User: The target is bacterial large ribosomal subunit protein uL22: MESKAIVRYVGITPRKVRLVSDLVRGKSITQALTILKFSTRKRTAKTISTLLESAMANAEQKGRIDVDNLFVKTLLVDQGPTLKRFTSRAKGQGMRILKKTSHISVVLEEK

The starting nanobody, numbered sequentially along its chain, is: AVQLQASGGGFVQPGGSLRLSCAASGFTSRISYDNWFRQAPGKEREFVSEIMGLSGITYYADSVKGRFTISRDNSKNTVYLQMNSLRAEDTATYYCAKRVFNYKTGKIETYWGQGTQVTVSS

Predicted complex (target, then binder):
Amino acid sequence: MESKAIVRYVGITPRKVRLVSDLVRGKSITQALTILKFSTRKRTAKTISTLLESAMANAEQKGRIDVDNLFVKTLLVDQGPTLKRFTSRAKGQGMRILKKTSHISVVLEEK
Amino acid sequence: AVQLQASGGGFVQPGGSLRLSCAASGFTSRISYDNWFRQAPGKEREFVSEIMGLSGITYYADSVKGRFTISRDNSKNTVYLQMNSLRAEDTATYYCAKRVFNYKTGKIETYWGQGTQVTVSS
């Protein structure tokens, strides 16, 4: 059994996301959640944890699952579009800022 | 300390109803799976029902489908089993169980409540 989830247009650069996602790829779900809970990169870890929980909820909808046997089969980080944002008047200047985004997808598999 | 306390059992005539409760204390994770099992004398403990903590999806043994309903009140940390149309074969000790993720240990841990007796007899 496989379960999938995706989040698009995440306001974290792909490089920053990959620093955390590389630590949890291939891990059991319990190991992955523990790594993320204690990560110093809290914003990124929260984003990935929420994605993993979404995939777990999707797995529950397909049938009764054994959480002890779920693992992170695939965890992909793709570059999303670069968004143009207009900041308020920091230091009296209005500026257009380019902000990279990410698309993150996960596949969980039950052994 | 983590505790599960099952209650609500009793003596009832066939066709009657009972509502079991399983009160939980000391649990902090929302990643949990709450179960009812039962064991009749001389038999193995058997699955009755499950409610999943993330989705709230429910499952039932075939022998109780349509008669039993599991539910959960998160504000009271309590899981219920509404048992209707009871039959003599439902006579058993009923146990609640909670499989919960513990972030401190990094493990899914199973906790069992004390049993509550349900007796269905004329």

Every structure and outcome here is a computed prediction, with no lab measurement behind it. In the first trial, what does M52A do to affinity?

Model: It greatly raises predicted affinity, so this variant becomes the incumbent. In CDR2, methionine lies against target E60 and R64, while alanine keeps only E60. Binder S55 gains target A57, though binder L54 and Y59 lose some contact. The smaller side chain may relieve crowding.

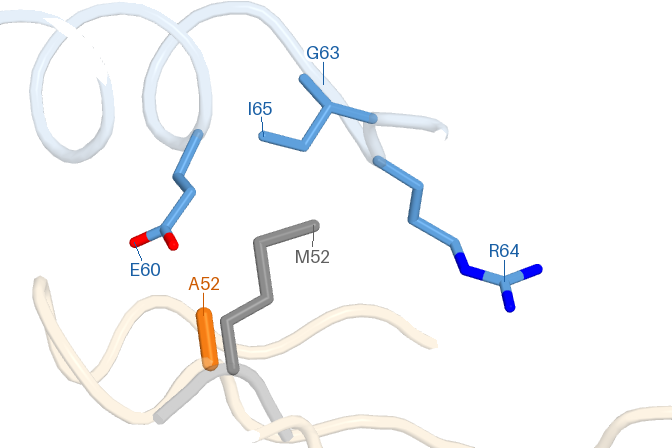
M52A near target E60, G63, R64 and I65, with the old side chain gray, the new one orange and target residues blue. These views use one predicted model apiece and draw its polar contacts as dashes; the description keeps to bonds found in a majority of the models.

User: Should Y59T go into affinity maturation?

Model: No; predicted binding falls sharply. The CDR2 tyrosine hydrogen-bonds to the backbone of target E60 and G63 and rests against G63 and R64. Threonine only grazes R64, probably being too short to reach that backbone.

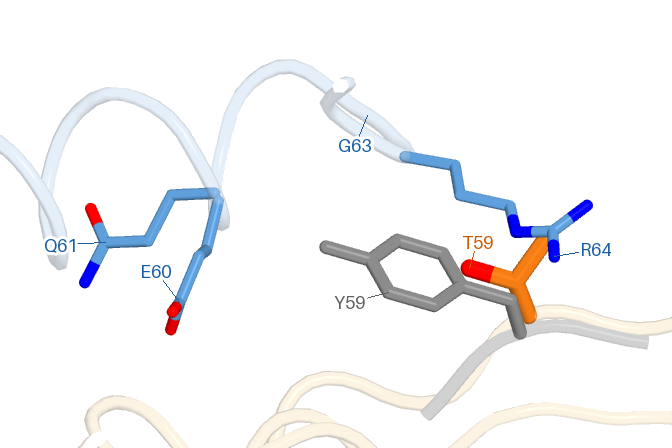
Y59T beside target E60, Q61, G63 and R64.

User: Predict the consequence of I31T, N35V, I57Y and Y103F for target engagement.

Model: Much weaker engagement is expected. In the incumbent, CDR1's I31 and N35 make marginal contact, CDR2's I57 meets target Q61, and CDR3's Y103 meets target L33 and K37. The variant cannot be placed reliably, so contacts cannot identify the culprit.

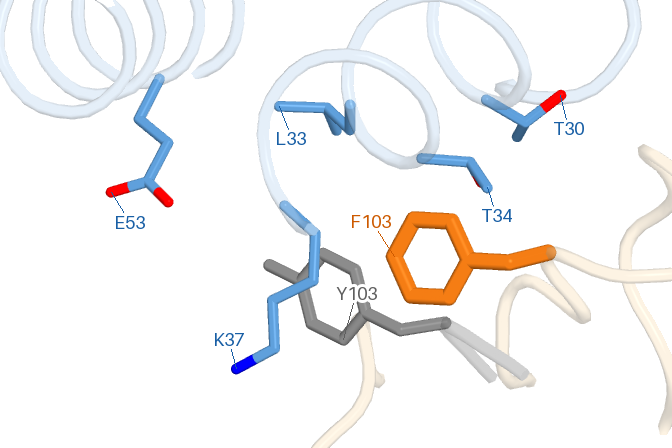
Y103F overlaid on the incumbent's pose, near target L33, T34 and K37.

User: What happens to binding if we go with Y33F?

Model: It is predicted to get much weaker. The CDR1 ring still sits against target E60 and V67, but its hydrogen bond to E60 disappears with the hydroxyl. That carboxylate probably needs a polar partner when covered.

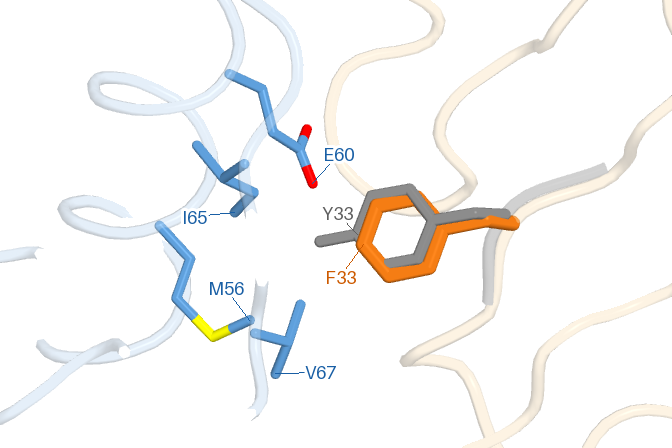
Y33F among target M56, E60, I65 and V67.

User: What does F101L do to affinity?

Model: It raises computed affinity and joins the incumbent. This CDR3 position retains target T30 and L33. Binder I31 gains target L33 and E53, while binder Y103 trades target L33 for T34. Leucine may preserve the hydrophobic contact while letting its neighbours settle closer.

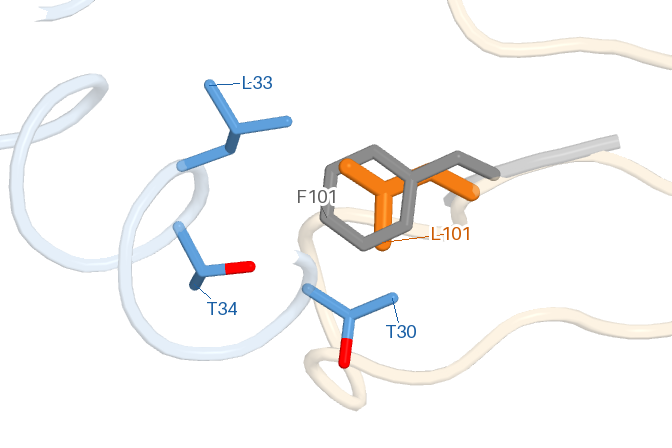
F101L beside target T30, L33 and T34.

User: Should I108L go into the maturation round?

Model: It is optional; predicted binding is about the same, and the incumbent keeps I108. This CDR3 isoleucine touches target T30, V67 and D68, whereas leucine retains only V67. An aliphatic contact with that valine may be enough.

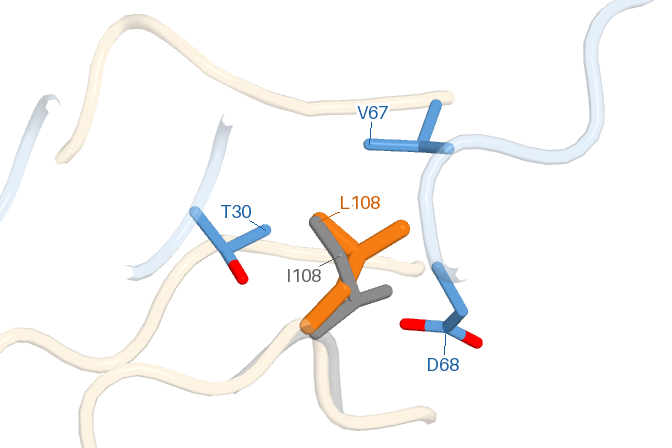
I108L beside target T30, V67 and D68.

User: Predict how R30K, I31R, Y59D and I108R affect engagement.

Model: Modelled engagement is far weaker, and no reliable pose emerges. The edits alter binder R30, which forms a salt bridge with target E53, and remove the backbone-binding tyrosine. They also put charges where isoleucines meet hydrophobic target L33, M56 and V67. Any of these could contribute.

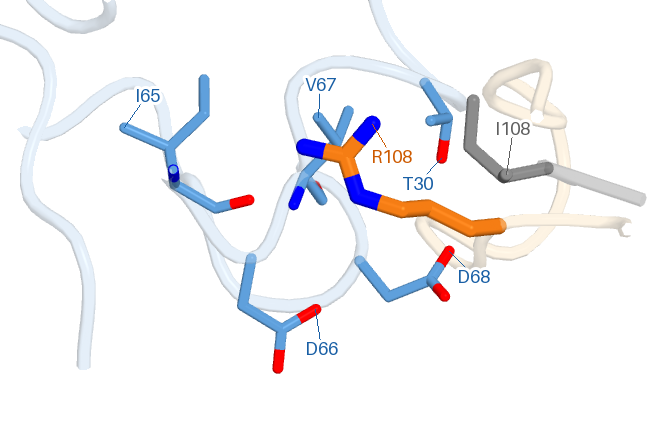
I108R overlaid on the incumbent's pose, near target T30, V67 and D68.

User: What happens to binding with L101T?

Model: Predicted binding drops steeply. Leucine nestles against target T30 and L33, but threonine only brushes T30 and T34. Binder I31 and L54 also lose target L33 and M56, respectively. A small polar residue seems unable to support this hydrophobic patch.

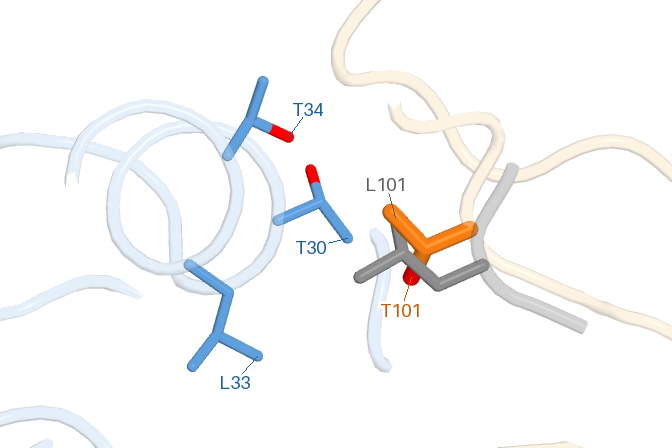
L101T beside target T30, L33 and T34.

User: What do Y33M, L54W, S55A and Y103A do to affinity?

Model: They greatly reduce predicted affinity, and the nanobody sits differently. Binder positions 33 and 55 lose their hydrogen bonds to target E60, and W54 has no stable contact where leucine meets target E53 and M56. Binder position 103 moves from target T34, K37 and F38 to E60. Losing several anchors together may explain the shift.

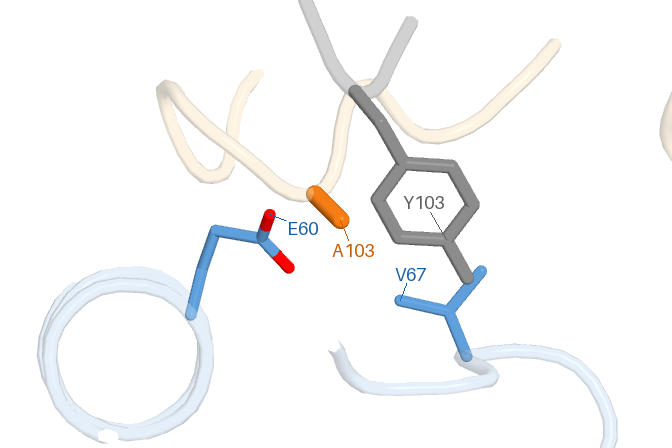
Y103A with the two binders superimposed, near target E60 and V67.

User: Does I31V belong in affinity maturation?

Model: It is optional; computed binding hardly changes, so the incumbent stays. Isoleucine contacts target L33, E53 and M56, while the shorter valine only skims L33 and M56. Close packing at this CDR1 position appears dispensable.

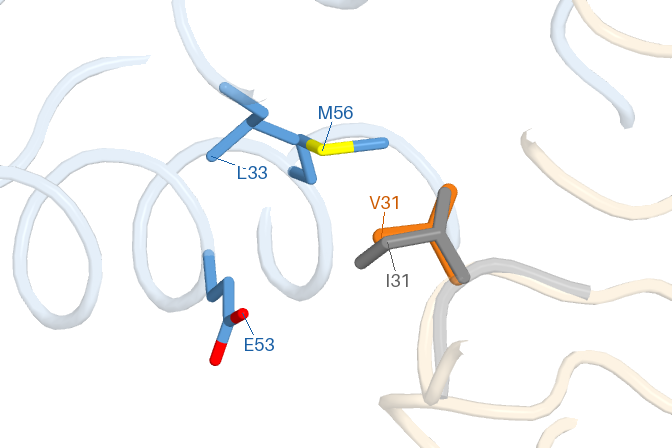
I31V beside target L33, E53 and M56.

User: Predict the consequence of R30E, A52G, Y59A and Y103F.

Model: Expect much weaker engagement, with no dependable pose. R30E puts a negative charge where arginine pairs with target E53, and Y59A removes the group that bonds to the target backbone. A52G drops a methyl beside target E60, and Y103F drops a hydroxyl. Repulsion and lost bonds are plausible causes, but neither is isolated.

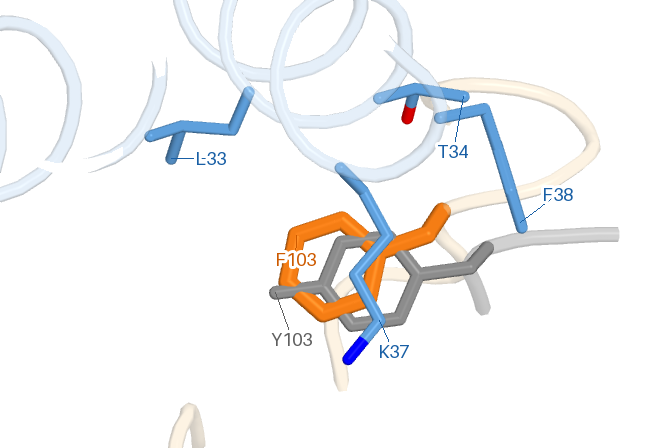
Y103F overlaid on the incumbent's pose, near target L33, T34, K37 and F38.

User: What happens if we go with S55A alone?

Model: Modelled binding gets much weaker. Alanine keeps this CDR2 position's contact with target A57 and its backbone hydrogen bond with target E60, but loses the side-chain bond to E60. As with Y33F, a hydroxyl serving that glutamate appears important.

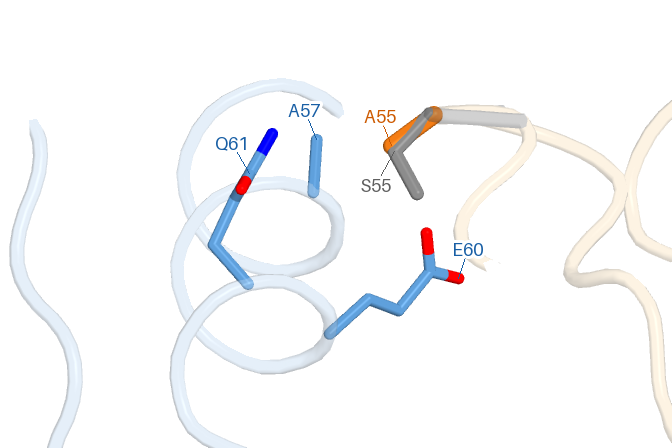
S55A beside target A57, E60 and Q61.

User: What does I57K do to affinity?

Model: It leaves predicted affinity about the same, and the incumbent stands. Both residues lean on target Q61. Lysine's carbon chain probably substitutes for isoleucine while its charge stays in solvent.

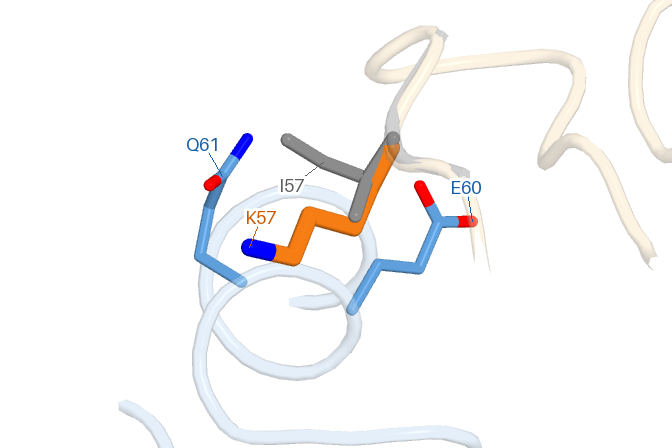
I57K beside target E60 and Q61.

User: Should Y103Q go into affinity maturation?

Model: No; it severely undermines predicted binding. Tyrosine spans target T34, K37 and F38, whereas glutamine holds only K37. Binder I31 also loses target E53 and M56. This helical surface seems to suit a broad ring.

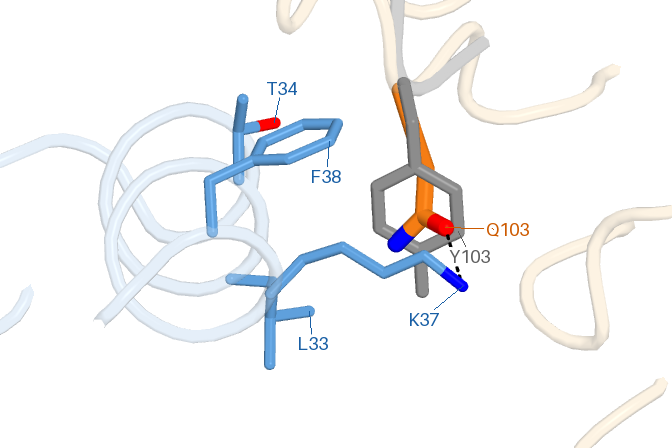
Y103Q beside target L33, T34, K37 and F38.

User: Predict how I31V, G53L, I57K and V100A affect engagement.

Model: Stronger engagement is expected, and all four enter the incumbent. Binder V31 keeps only target M56, and binder K57 lightly touches target E60 and Q61. Binder positions 53 in CDR2 and 100 in CDR3 make no lasting contact before or after. Elsewhere, binder S55 gains a backbone hydrogen bond with target Q61, while binder Y59 loses its bond to target E60.

Since I31V and I57K are each neutral alone, G53L or V100A may help by reshaping a loop, but the contacts do not settle the credit.

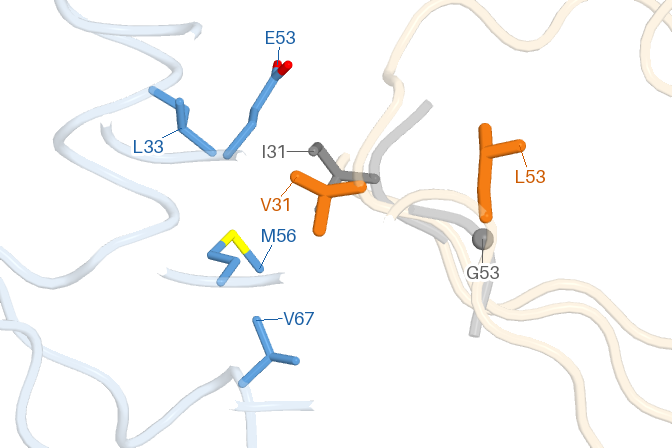
I31V and G53L with target L33, E53, M56 and V67.

User: What happens to binding with I108Y?

Model: It weakens greatly in the prediction. Tyrosine keeps isoleucine's contacts with target T30 and V67, so these do not explain the drop. Binder S55 loses its hold on target Q61, suggesting that the bulky ring shifts the interface.

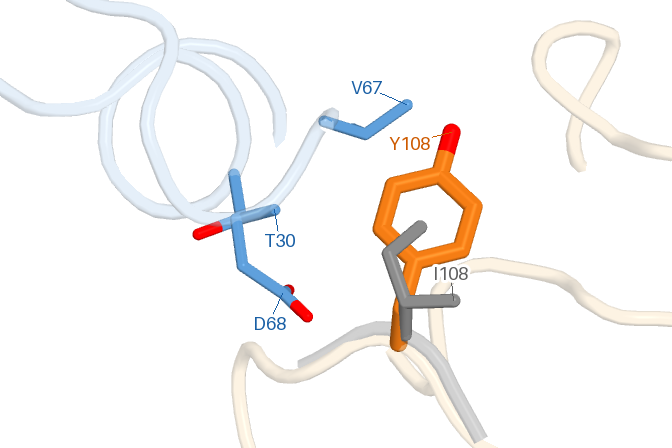
I108Y beside target T30, V67 and D68.

User: What do S55M, K57R, Y59V and G106L do to affinity?

Model: They sharply reduce computed affinity. Binder R57 gains a hydrogen bond to the backbone of target E60, and CDR3's L106 adds contact with target Q31 and T34. However, binder positions 55 and 59 lose their hydrogen bonds. Given S55A and Y59T, those losses probably outweigh the gains.

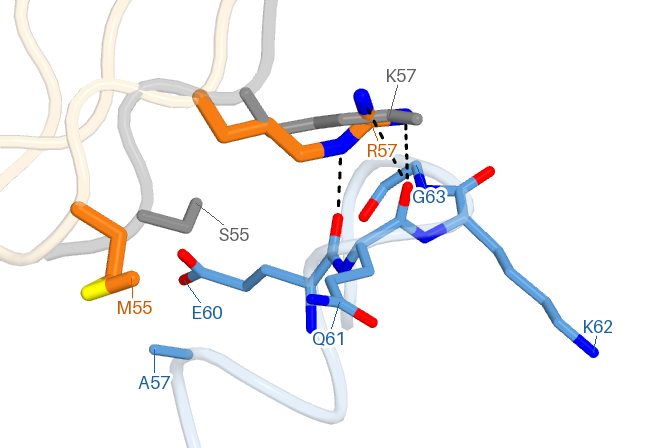
S55M and K57R near target A57, E60, Q61 and G63.

User: Should R30I, K57I, L101F and Y103L go into maturation?

Model: No; predicted binding is far weaker. R30I removes the salt bridge to target E53, and Y103L gives up target T34 and F38. Binder I57 settles against target E60 and Q61, while L101F keeps its contacts but reverses an earlier favorable edit. Each edit's share is unresolved.

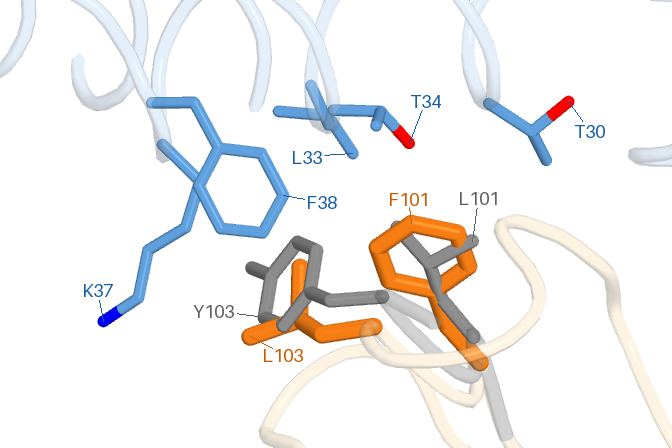
Y103L and L101F near target T30, L33, T34, K37 and F38.

User: Which design is best overall?

Model: The incumbent carrying I31V, M52A, G53L, I57K, V100A and F101L. It is predicted to bind far better than the start, with a confidently modelled interface.

Its sequence is: AVQLQASGGGFVQPGGSLRLSCAASGFTSRVSYDNWFRQAPGKEREFVSEIALLSGKTYYADSVKGRFTISRDNSKNTVYLQMNSLRAEDTATYYCAKRALNYKTGKIETYWGQGTQVTVSS

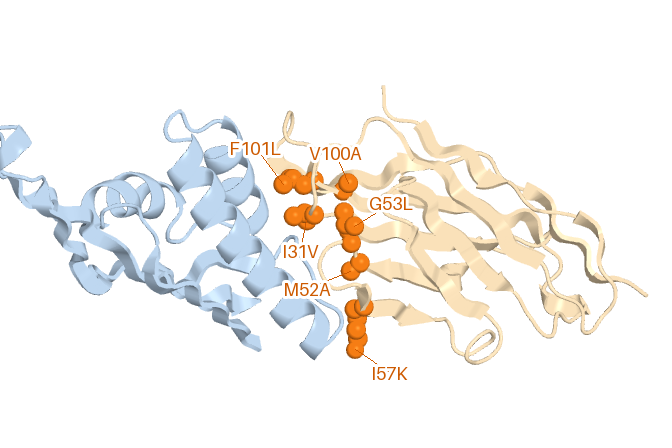
The whole final complex, with the target pale blue, the binder pale orange and side chains that differ from the start as orange spheres.

User: What does this target want from a binder?

Model: The predictions favor hydroxyls on binder Y33 and S55 for target E60, and binder Y59 reaching the target backbone at G63 and R64. In CDR3, they favor leucine at 101 against target T30 and L33, tyrosine at 103 across target T34, K37 and F38, and isoleucine or leucine at 108 against target V67. In CDR2, small alanine is preferred to methionine at 52.

Salt bridges from binder R30 to target E53 and binder E50 to target R64 persist, though neither is tested alone. Binder position 31 tolerates valine, and 57 tolerates lysine. The predictions argue against removing the hydroxyls at 33 and 55, shortening 59, putting a smaller polar residue at 101 or 103, or placing a bulky ring at 108.